# Nanobody mutations at a helix and strand edge of a periplasmic protein

This site asks a binder to handle different kinds of chemistry side by side. A helix presents acidic, basic and neutral polar side chains, while the neighbouring strand offers backbone hydrogen bonds beside a tryptophan and an isoleucine. The target is a putative periplasmic protein from Enterobacteriaceae, possibly one domain of it, and the binder is a nanobody (VHH). Every structure and binding effect described here is computed, not measured.

Target sequence: MAAPLAFSVSAQPLTDVEYISVSAVSATPSMLEDAIARLAQSKQASSWKITSMRIDNTGYATAILYK

Starting nanobody: EVQLLESGGGEVQPGGSLRLSCAASGFTFSRNYMSWYRQAPGKQREWVSTIDRGGNTDYAESVKGRFTISRDNAKNTLYLQMSSLRAEDTAVYYCAAALFTSSGGGGELYWGQGTLVTVKP

Predicted structure:
Amino acid sequence: MAAPLAFSVSAQPLTDVEYISVSAVSATPSMLEDAIARLAQSKQASSWKITSMRIDNTGYATAILYK
Amino acid sequence: EVQLLESGGGEVQPGGSLRLSCAASGFTFSRNYMSWYRQAPGKQREWVSTIDRGGNTDYAESVKGRFTISRDNAKNTLYLQMSSLRAEDTAVYYCAAALFTSSGGGGELYWGQGTLVTVKP
């Protein structure tokens, strides 16, 4: 009868990441930030980081969502 | 540290009204992206309503015209006024907050523990 070794390592959960983009005509930076935050909430992410933002005729931003 | 505490749930007749509250603490209550979600037994959590940093509101199609989201910055409290309640509105309702970083390059989401709303058949 072999004694099982109970090995428990306290580690951070593996993070699922999702890459997203948002765009809107005549968007401000804060509108794009709010759109990203809303999308993060709808996808039940725990946090997000904005990776790029461009403001031309069409505002465009990308982000990483951490789930 | 950050706490979101929902209250105001209970039992109600169809067509009735309830007001949910979410008391926020543990952070400076300022421009925050606040939402309500709900989860019925055996279903995925679904978005209900959002109030953004500028005070603009948005609603899921299933609750438009019946629910109103609002906030009171002096009390650090988010509200959901529910009227014309239906059996399909029975769920645990969750308060959620999006706290932006000071630099504006990201943020974190926090969830409350939920409050149960039961609409009797």
């Amino acid at each position: 009868m072999a004694a099982p070794l109970a090995f428990s390592v306290s580690a951070q959960p593996l993070t699922d990441v999702e890459y997203i983009s948002v765009s809107a005509v005549s968007a401000t930076p804060s509108m794009l930030e709010d759109a990203i935050a809303r999308l993060a909430q709808s996808k039940q992410a725990s946090s997000w980081k904005i990776t790029s933002m461009r403001i031309d005729n069409t505002g465009y931003a990308t982000a990483i969502l951490y789930k | 540290e950050v706490q979101l505490l929902e209250s105001g749930g209970g039992e109600v007749q169809p067509g009735g009204s309830l007001r949910l509250s979410c008391a926020a603490s543990g952070f400076t209550f300022s421009r925050n992206y606040m939402s309500w979600y709900r989860q019925a037994p055996g279903k995925q959590r679904e978005w209900v309503s959002t109030i953004d940093r500028g005070g603009n509101t948005d609603y899921a199609e299933s609750v438009k015209g019946r629910f109103t989201i609002s906030r009171d910055n002096a009390k650090n409290t988010l509200y959901l006024q529910m009227s014309s309640l239906r059996a399909e509105d029975t769920a645990v309702y969750y308060c959620a907050a999006a706290l932006f970083t000071s630099s504006g390059g990201g943020g974190e989401l926090y969830w409350g523990q939920g409050t149960l709303v039961t609409v009797k058949p």

Numbering is sequential along each chain and follows no antibody scheme. Target residues are labelled as such, and all others belong to the binder. Each design is compared with the working design, the best one so far.

## CDR3 at the strand edge, CDR2 at the helix

Swap in G107A and the nanobody ends up a weaker predicted binder than the starting design. In CDR3, G107 makes a backbone hydrogen bond to the backbone of target W48. With alanine the complex has no reliable placement, which suggests that this pairing needs glycine's small size or unusual backbone freedom.

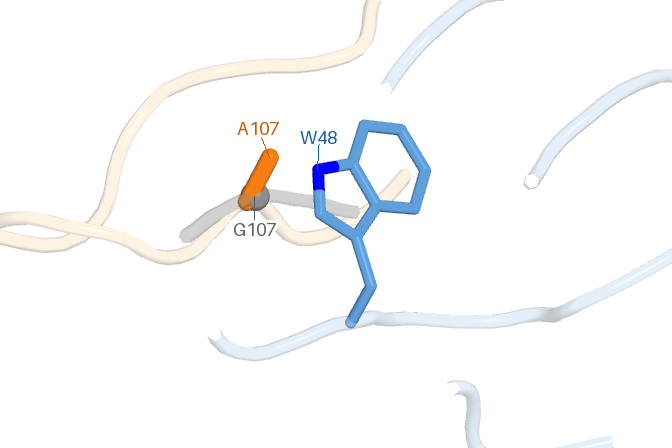
G107A beside target W48, with the old side chain gray, the new one orange and the target blue. Dashes in these pictures mark polar contacts in a single prediction; the text follows the consensus of the predictions, so the two can differ.

R53Y leaves the predicted hold on the target looser. R53 in CDR2 forms salt bridges with target E33 and D34. Tyrosine brings a neutral, bulky ring to this acidic patch, and the binding arrangement becomes uncertain. Arginine stays.

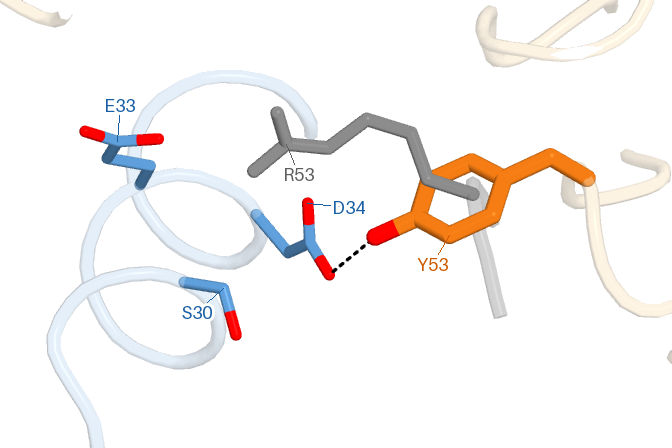
R53Y with target S30, E33 and D34.

## Along the CDR3 loop

G105L is a predicted gain for binding. The backbone hydrogen bond to target I50 persists, and leucine adds side-chain packing against that same residue, plausibly burying nonpolar surface that glycine cannot cover. Y33 in CDR1 also gains a hydrogen bond to target R38. G105L enters the working design.

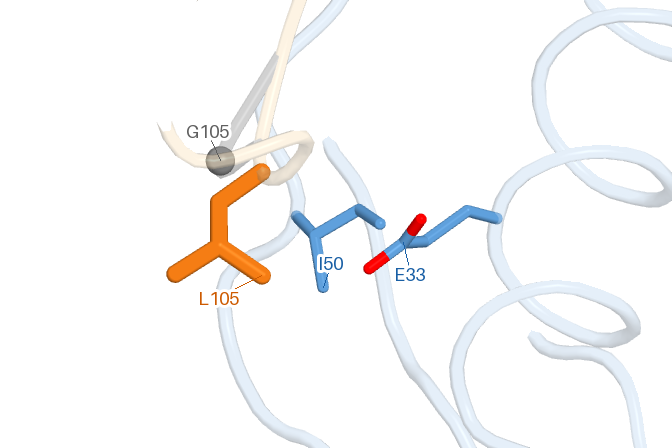
G105L with target E33 and I50.

The G104S variant, set against the working design, is expected to bind more weakly. Glycine and serine both only graze target E33 and I50, but L105 loses its packing against target I50, and Y33 its hydrogen bond to target R38. Serine may shift the loop without contributing anything itself.

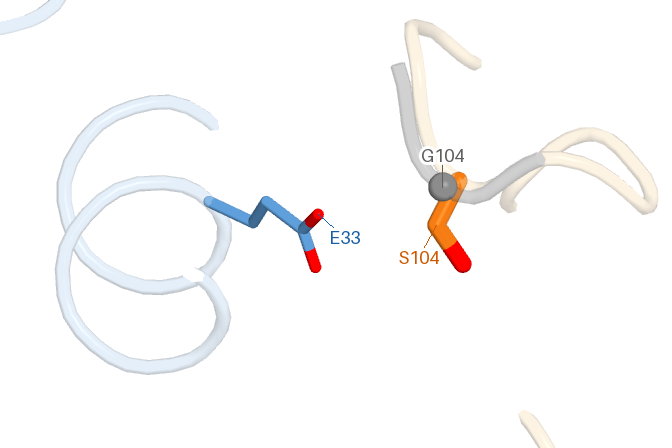
G104S near target E33.

Put in L109H and modelled binding weakens. L109 rests against target A40, Q41, A45 and W48, while its backbone pairs with target S46. Histidine yields no dependable complex, perhaps because its polar ring suits this largely nonpolar niche poorly.

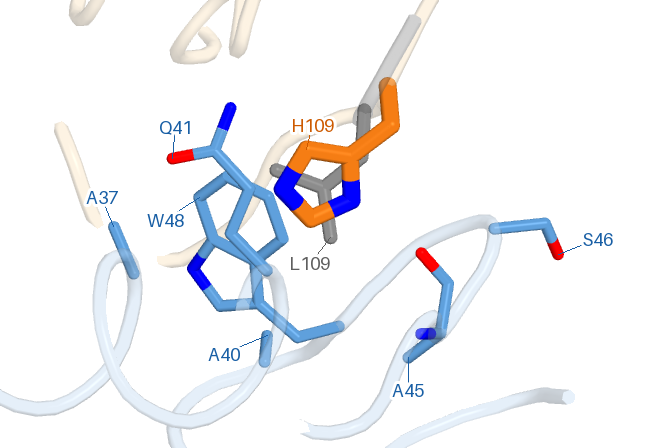
L109H among target A37, A40, Q41, A45, S46 and W48.

G107I leaves the computed hold far looser. Where glycine pairs with the backbone of target W48, isoleucine gives no trustworthy arrangement. As with alanine, a side chain probably crowds the pairing or strains the loop.

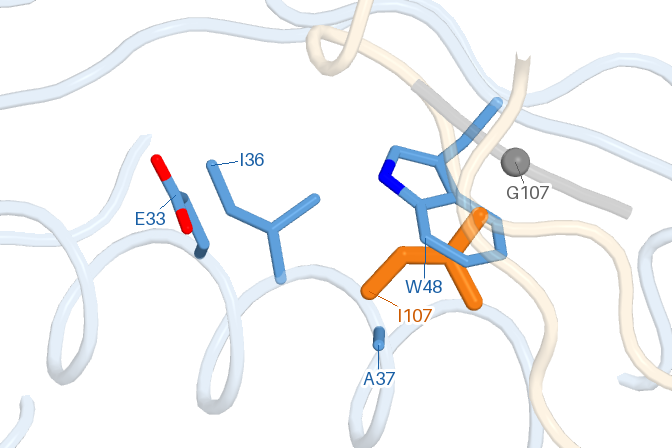
G107I laid onto the earlier design's pose, with target E33, I36, A37 and W48.

G104A is a predicted loss for binding. G104 makes only glancing contact with target E33 and I50, yet the alanine variant cannot be placed with confidence. Since serine also fares worse, glycine may matter here for the loop's shape.

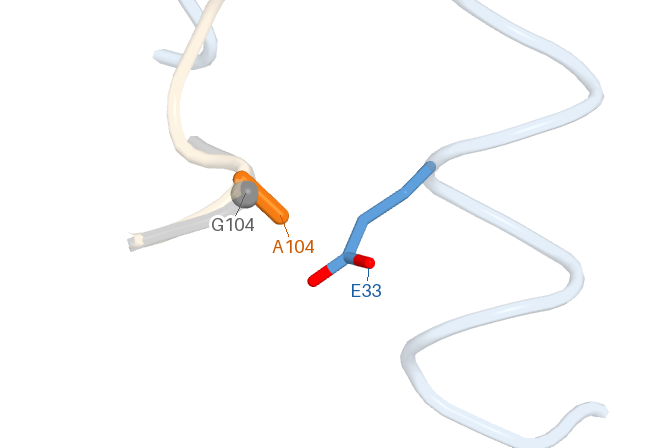
G104A near target E33.

So, L109V versus the working design: the variant is predicted to bind far tighter. Valine keeps leucine's contacts with target A40, Q41, A45 and W48 and the backbone bond to target S46, and now also lies against that serine. A shorter, beta-branched residue favors strand geometry and may seat the loop better, though the contact change is modest for so large a gain. L109V is carried forward with G105L.

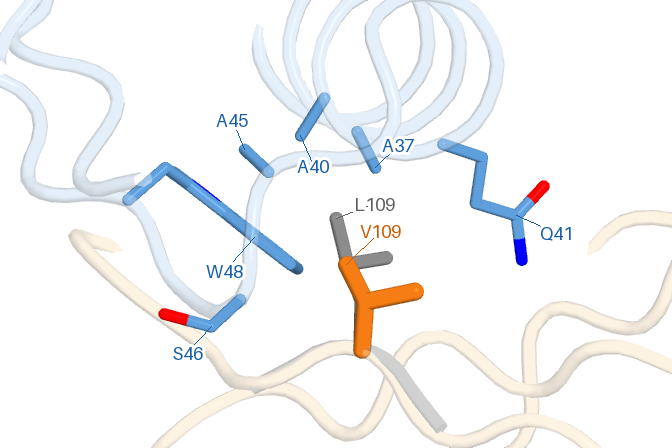
L109V among target A37, A40, Q41, A45, S46 and W48.

Swap in E108P and the nanobody becomes a far weaker binder in the model. E108 only brushes target S46, S47 and W48, but it sits between G107 and V109, which both bond to the target backbone. Proline leaves the binding mode unresolved, probably because its ring distorts this paired stretch.

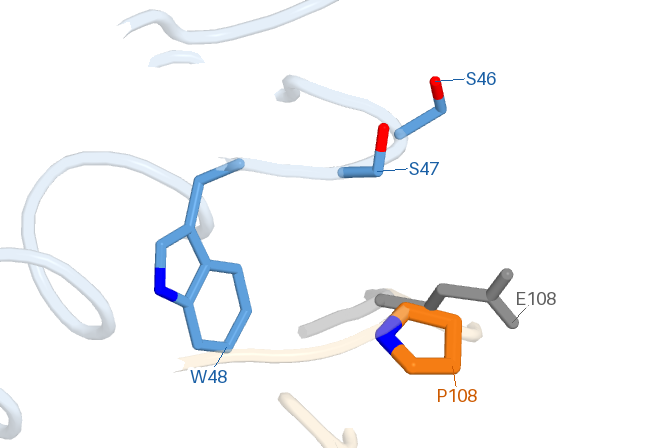
E108P laid onto the earlier design's pose, with target S46, S47 and W48.

V109R loosens the predicted hold. Arginine keeps the backbone bond and packing with target S46, leans on target Q44 and hydrogen-bonds to the backbone of target Q44 and A45. However, it gives up valine's packing against target A40, Q41, A45 and W48. Y33 shifts toward target D34 and A37, losing its bond to target R38 and its contact with target Q41, to which S35 also stops bonding. The new polar contacts apparently do not repay these losses.

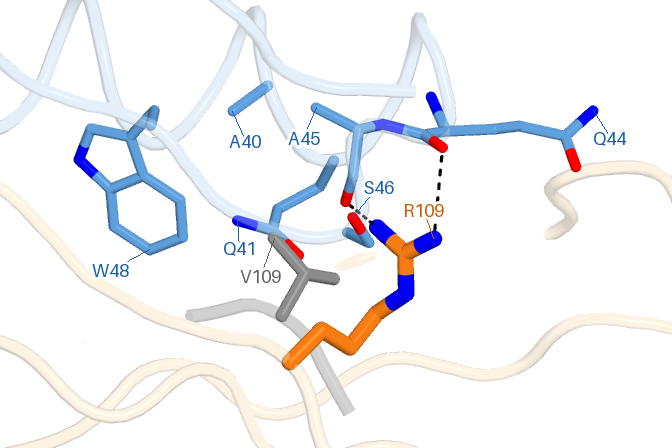
V109R among target A40, Q41, Q44, A45, S46 and W48.

S103Y is a large computed loss for binding. Serine scarcely reaches target E33, and tyrosine finds no lasting partner, while L105 loses its packing against target I50. The ring may disturb the loop, but the contacts do not fully explain the size of the drop.

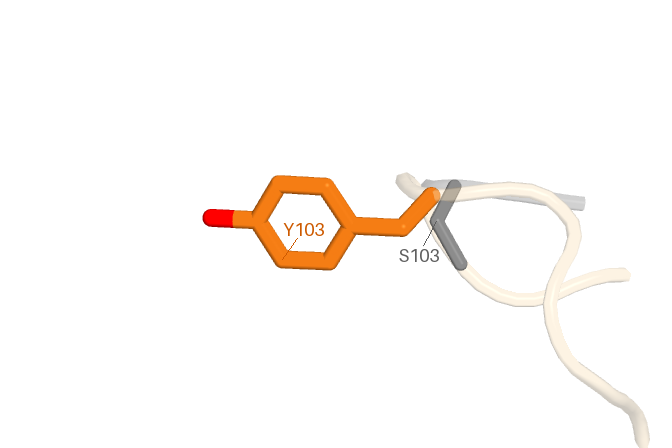
S103Y, with no target residue close enough to be drawn.

## The helix face and the neighbouring strand

R53S versus the working design: the two are predicted to bind about equally. Serine drops the salt bridges to target E33 and D34, but R31 in CDR1 takes them over. Packing of Y33 against target Q41 and of W47 against target R38 is also lost. The stand-in arginine may explain why a small serine is tolerated where bulky tyrosine is not. The working design keeps R53.

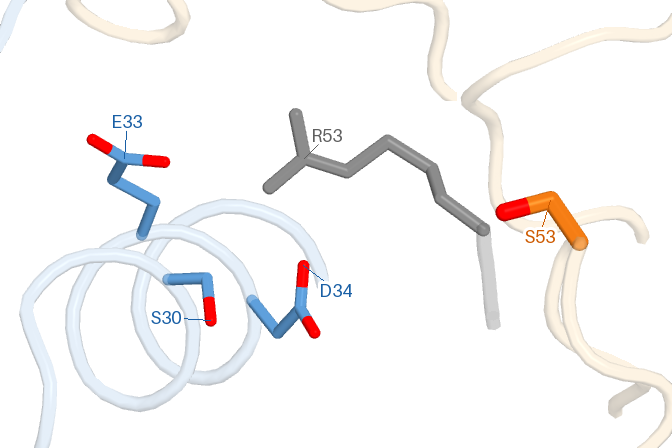
R53S with target S30, E33 and D34.

Introduce G107R and predicted binding ends up far weaker. No convincing complex remains to support glycine's backbone bond to target W48. A flexible, charged side chain thus suffers as the nonpolar ones do, pointing to a problem of space or backbone shape.

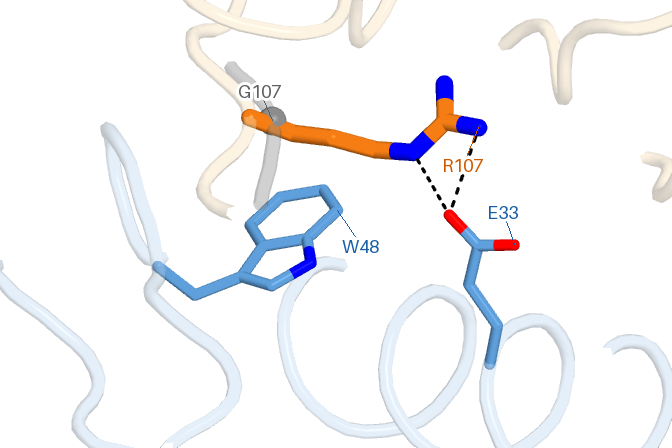
G107R with target E33 and W48.

Y33R leaves the modelled grip far looser. In the working design, Y33 lies against target D34, R38 and Q41 and hydrogen-bonds to target R38. Arginine could in principle pair with target D34, but no reliable arrangement emerges. Repulsion from target R38 is one possible cause.

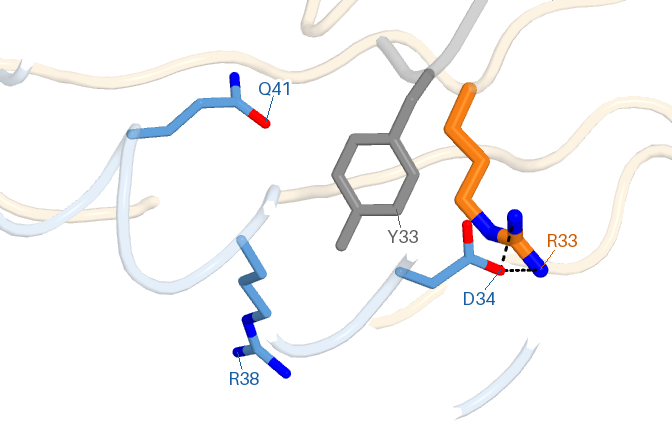
Y33R with target D34, R38 and Q41.

G107T is a large predicted loss. Threonine replaces the glycine that pairs with target W48, and the nanobody's position becomes uncertain. Beta branching often suits strands, but here it seems not to offset the cost of adding a side chain.

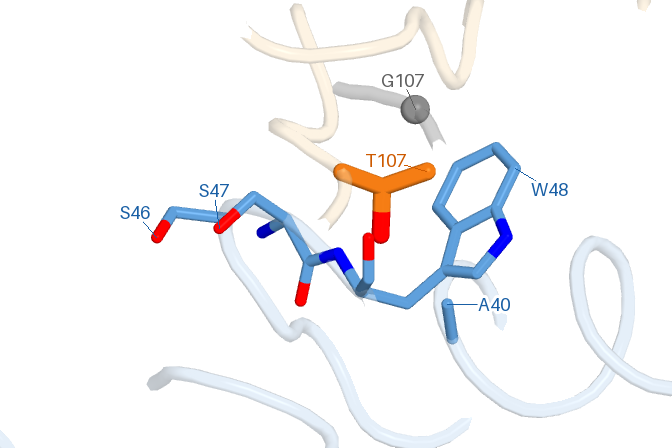
G107T laid onto the earlier design's pose, with target A40, S46, S47 and W48.

So, Y33V against the working design: the variant is expected to bind far tighter. Valine gives up tyrosine's packing and hydrogen bond and only skims target D34, A37 and Q41. In the framework, Y37 now hydrogen-bonds to both the backbone and side chain of target Q41, and W47 settles against that residue. In exchange, S35 loses its bond to target Q41, and Y37 loses its packing there and its bond to the backbone of target S42. A smaller residue may let the framework meet the helix more favorably. Y33V joins the working design.

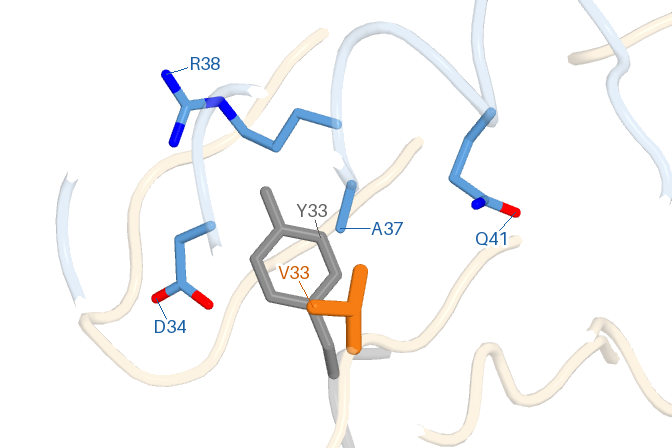
Y33V with target D34, A37, R38 and Q41.

Swap in G107L and the result is a far weaker predicted binder. Glycine's backbone pairing with target W48 again gives way to an unsettled complex. Leucine helps at nearby position 105, so its value appears to depend on the room available.

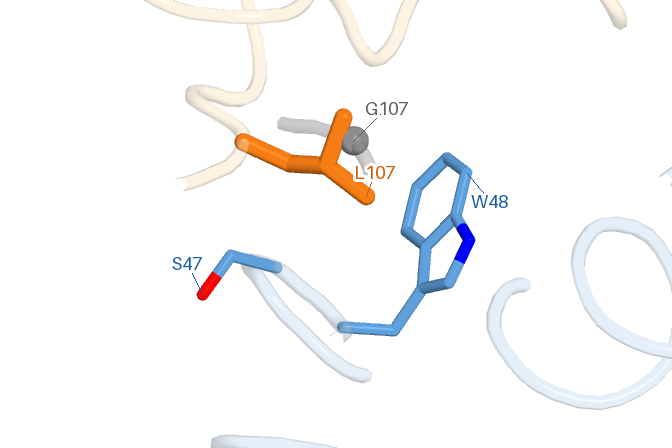
G107L laid onto the earlier design's pose, with target S47 and W48.

V33H leaves the computed hold looser. Histidine touches more than valine does, lying against target D34, A37 and R38 and bonding to the backbone of target D34. S35 regains its bond to target Q41, which A98 also contacts. Yet Y37 loses its bond to that glutamine's side chain, and T50 loses its packing against target R38 and Q41. Bulk at position 33 seems to come at the expense of the surrounding fit, and valine stays.

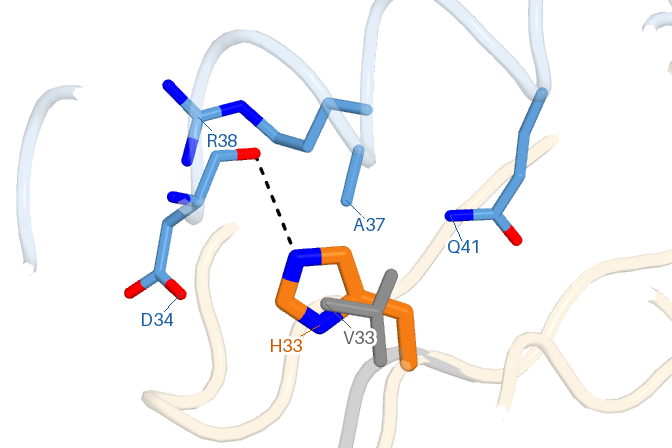
V33H with target D34, A37, R38 and Q41.

## The whole interface

The best design overall carries Y33V, G105L and L109V. It is predicted to bind far better than the start, and its interface is modelled with confidence.

Final nanobody: EVQLLESGGGEVQPGGSLRLSCAASGFTFSRNVMSWYRQAPGKQREWVSTIDRGGNTDYAESVKGRFTISRDNAKNTLYLQMSSLRAEDTAVYYCAAALFTSSGLGGEVYWGQGTLVTVKP

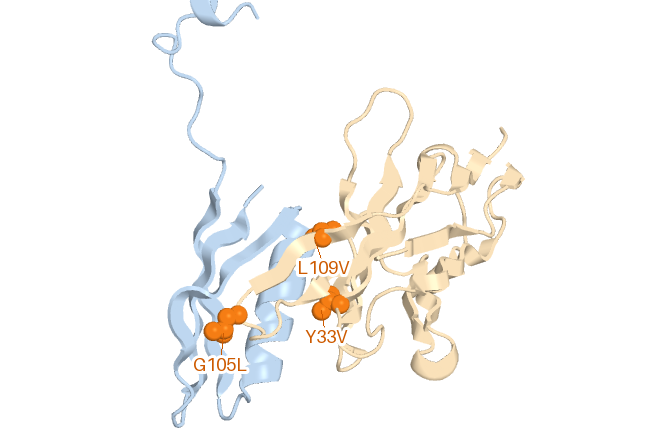
The final complex, with the target pale blue, the binder pale orange and the side chains of V33, L105 and V109 as orange spheres.

Along the strand, the predictions favor a CDR3 that pairs backbone to backbone: L105 with target I50, G107 with target W48 and V109 with target S46. They prefer a nonpolar side chain at 105, glycine at 107 and compact valine at 109, while A98 and F100 cover target W48. They disfavor every side chain tried at 104 and 107, tyrosine at 103, proline at 108, and histidine or arginine at 109.

Along the helix, the favored design matches charges, with R53 meeting target E33 and D34, and D52 and D58 meeting target R38. Serine is tolerated at 53, where R31 can apparently stand in, but tyrosine is not. At 33, the predictions favor small, nonpolar valine over tyrosine, histidine or arginine, with Y37, W47 and T50 holding the helix around target Q41.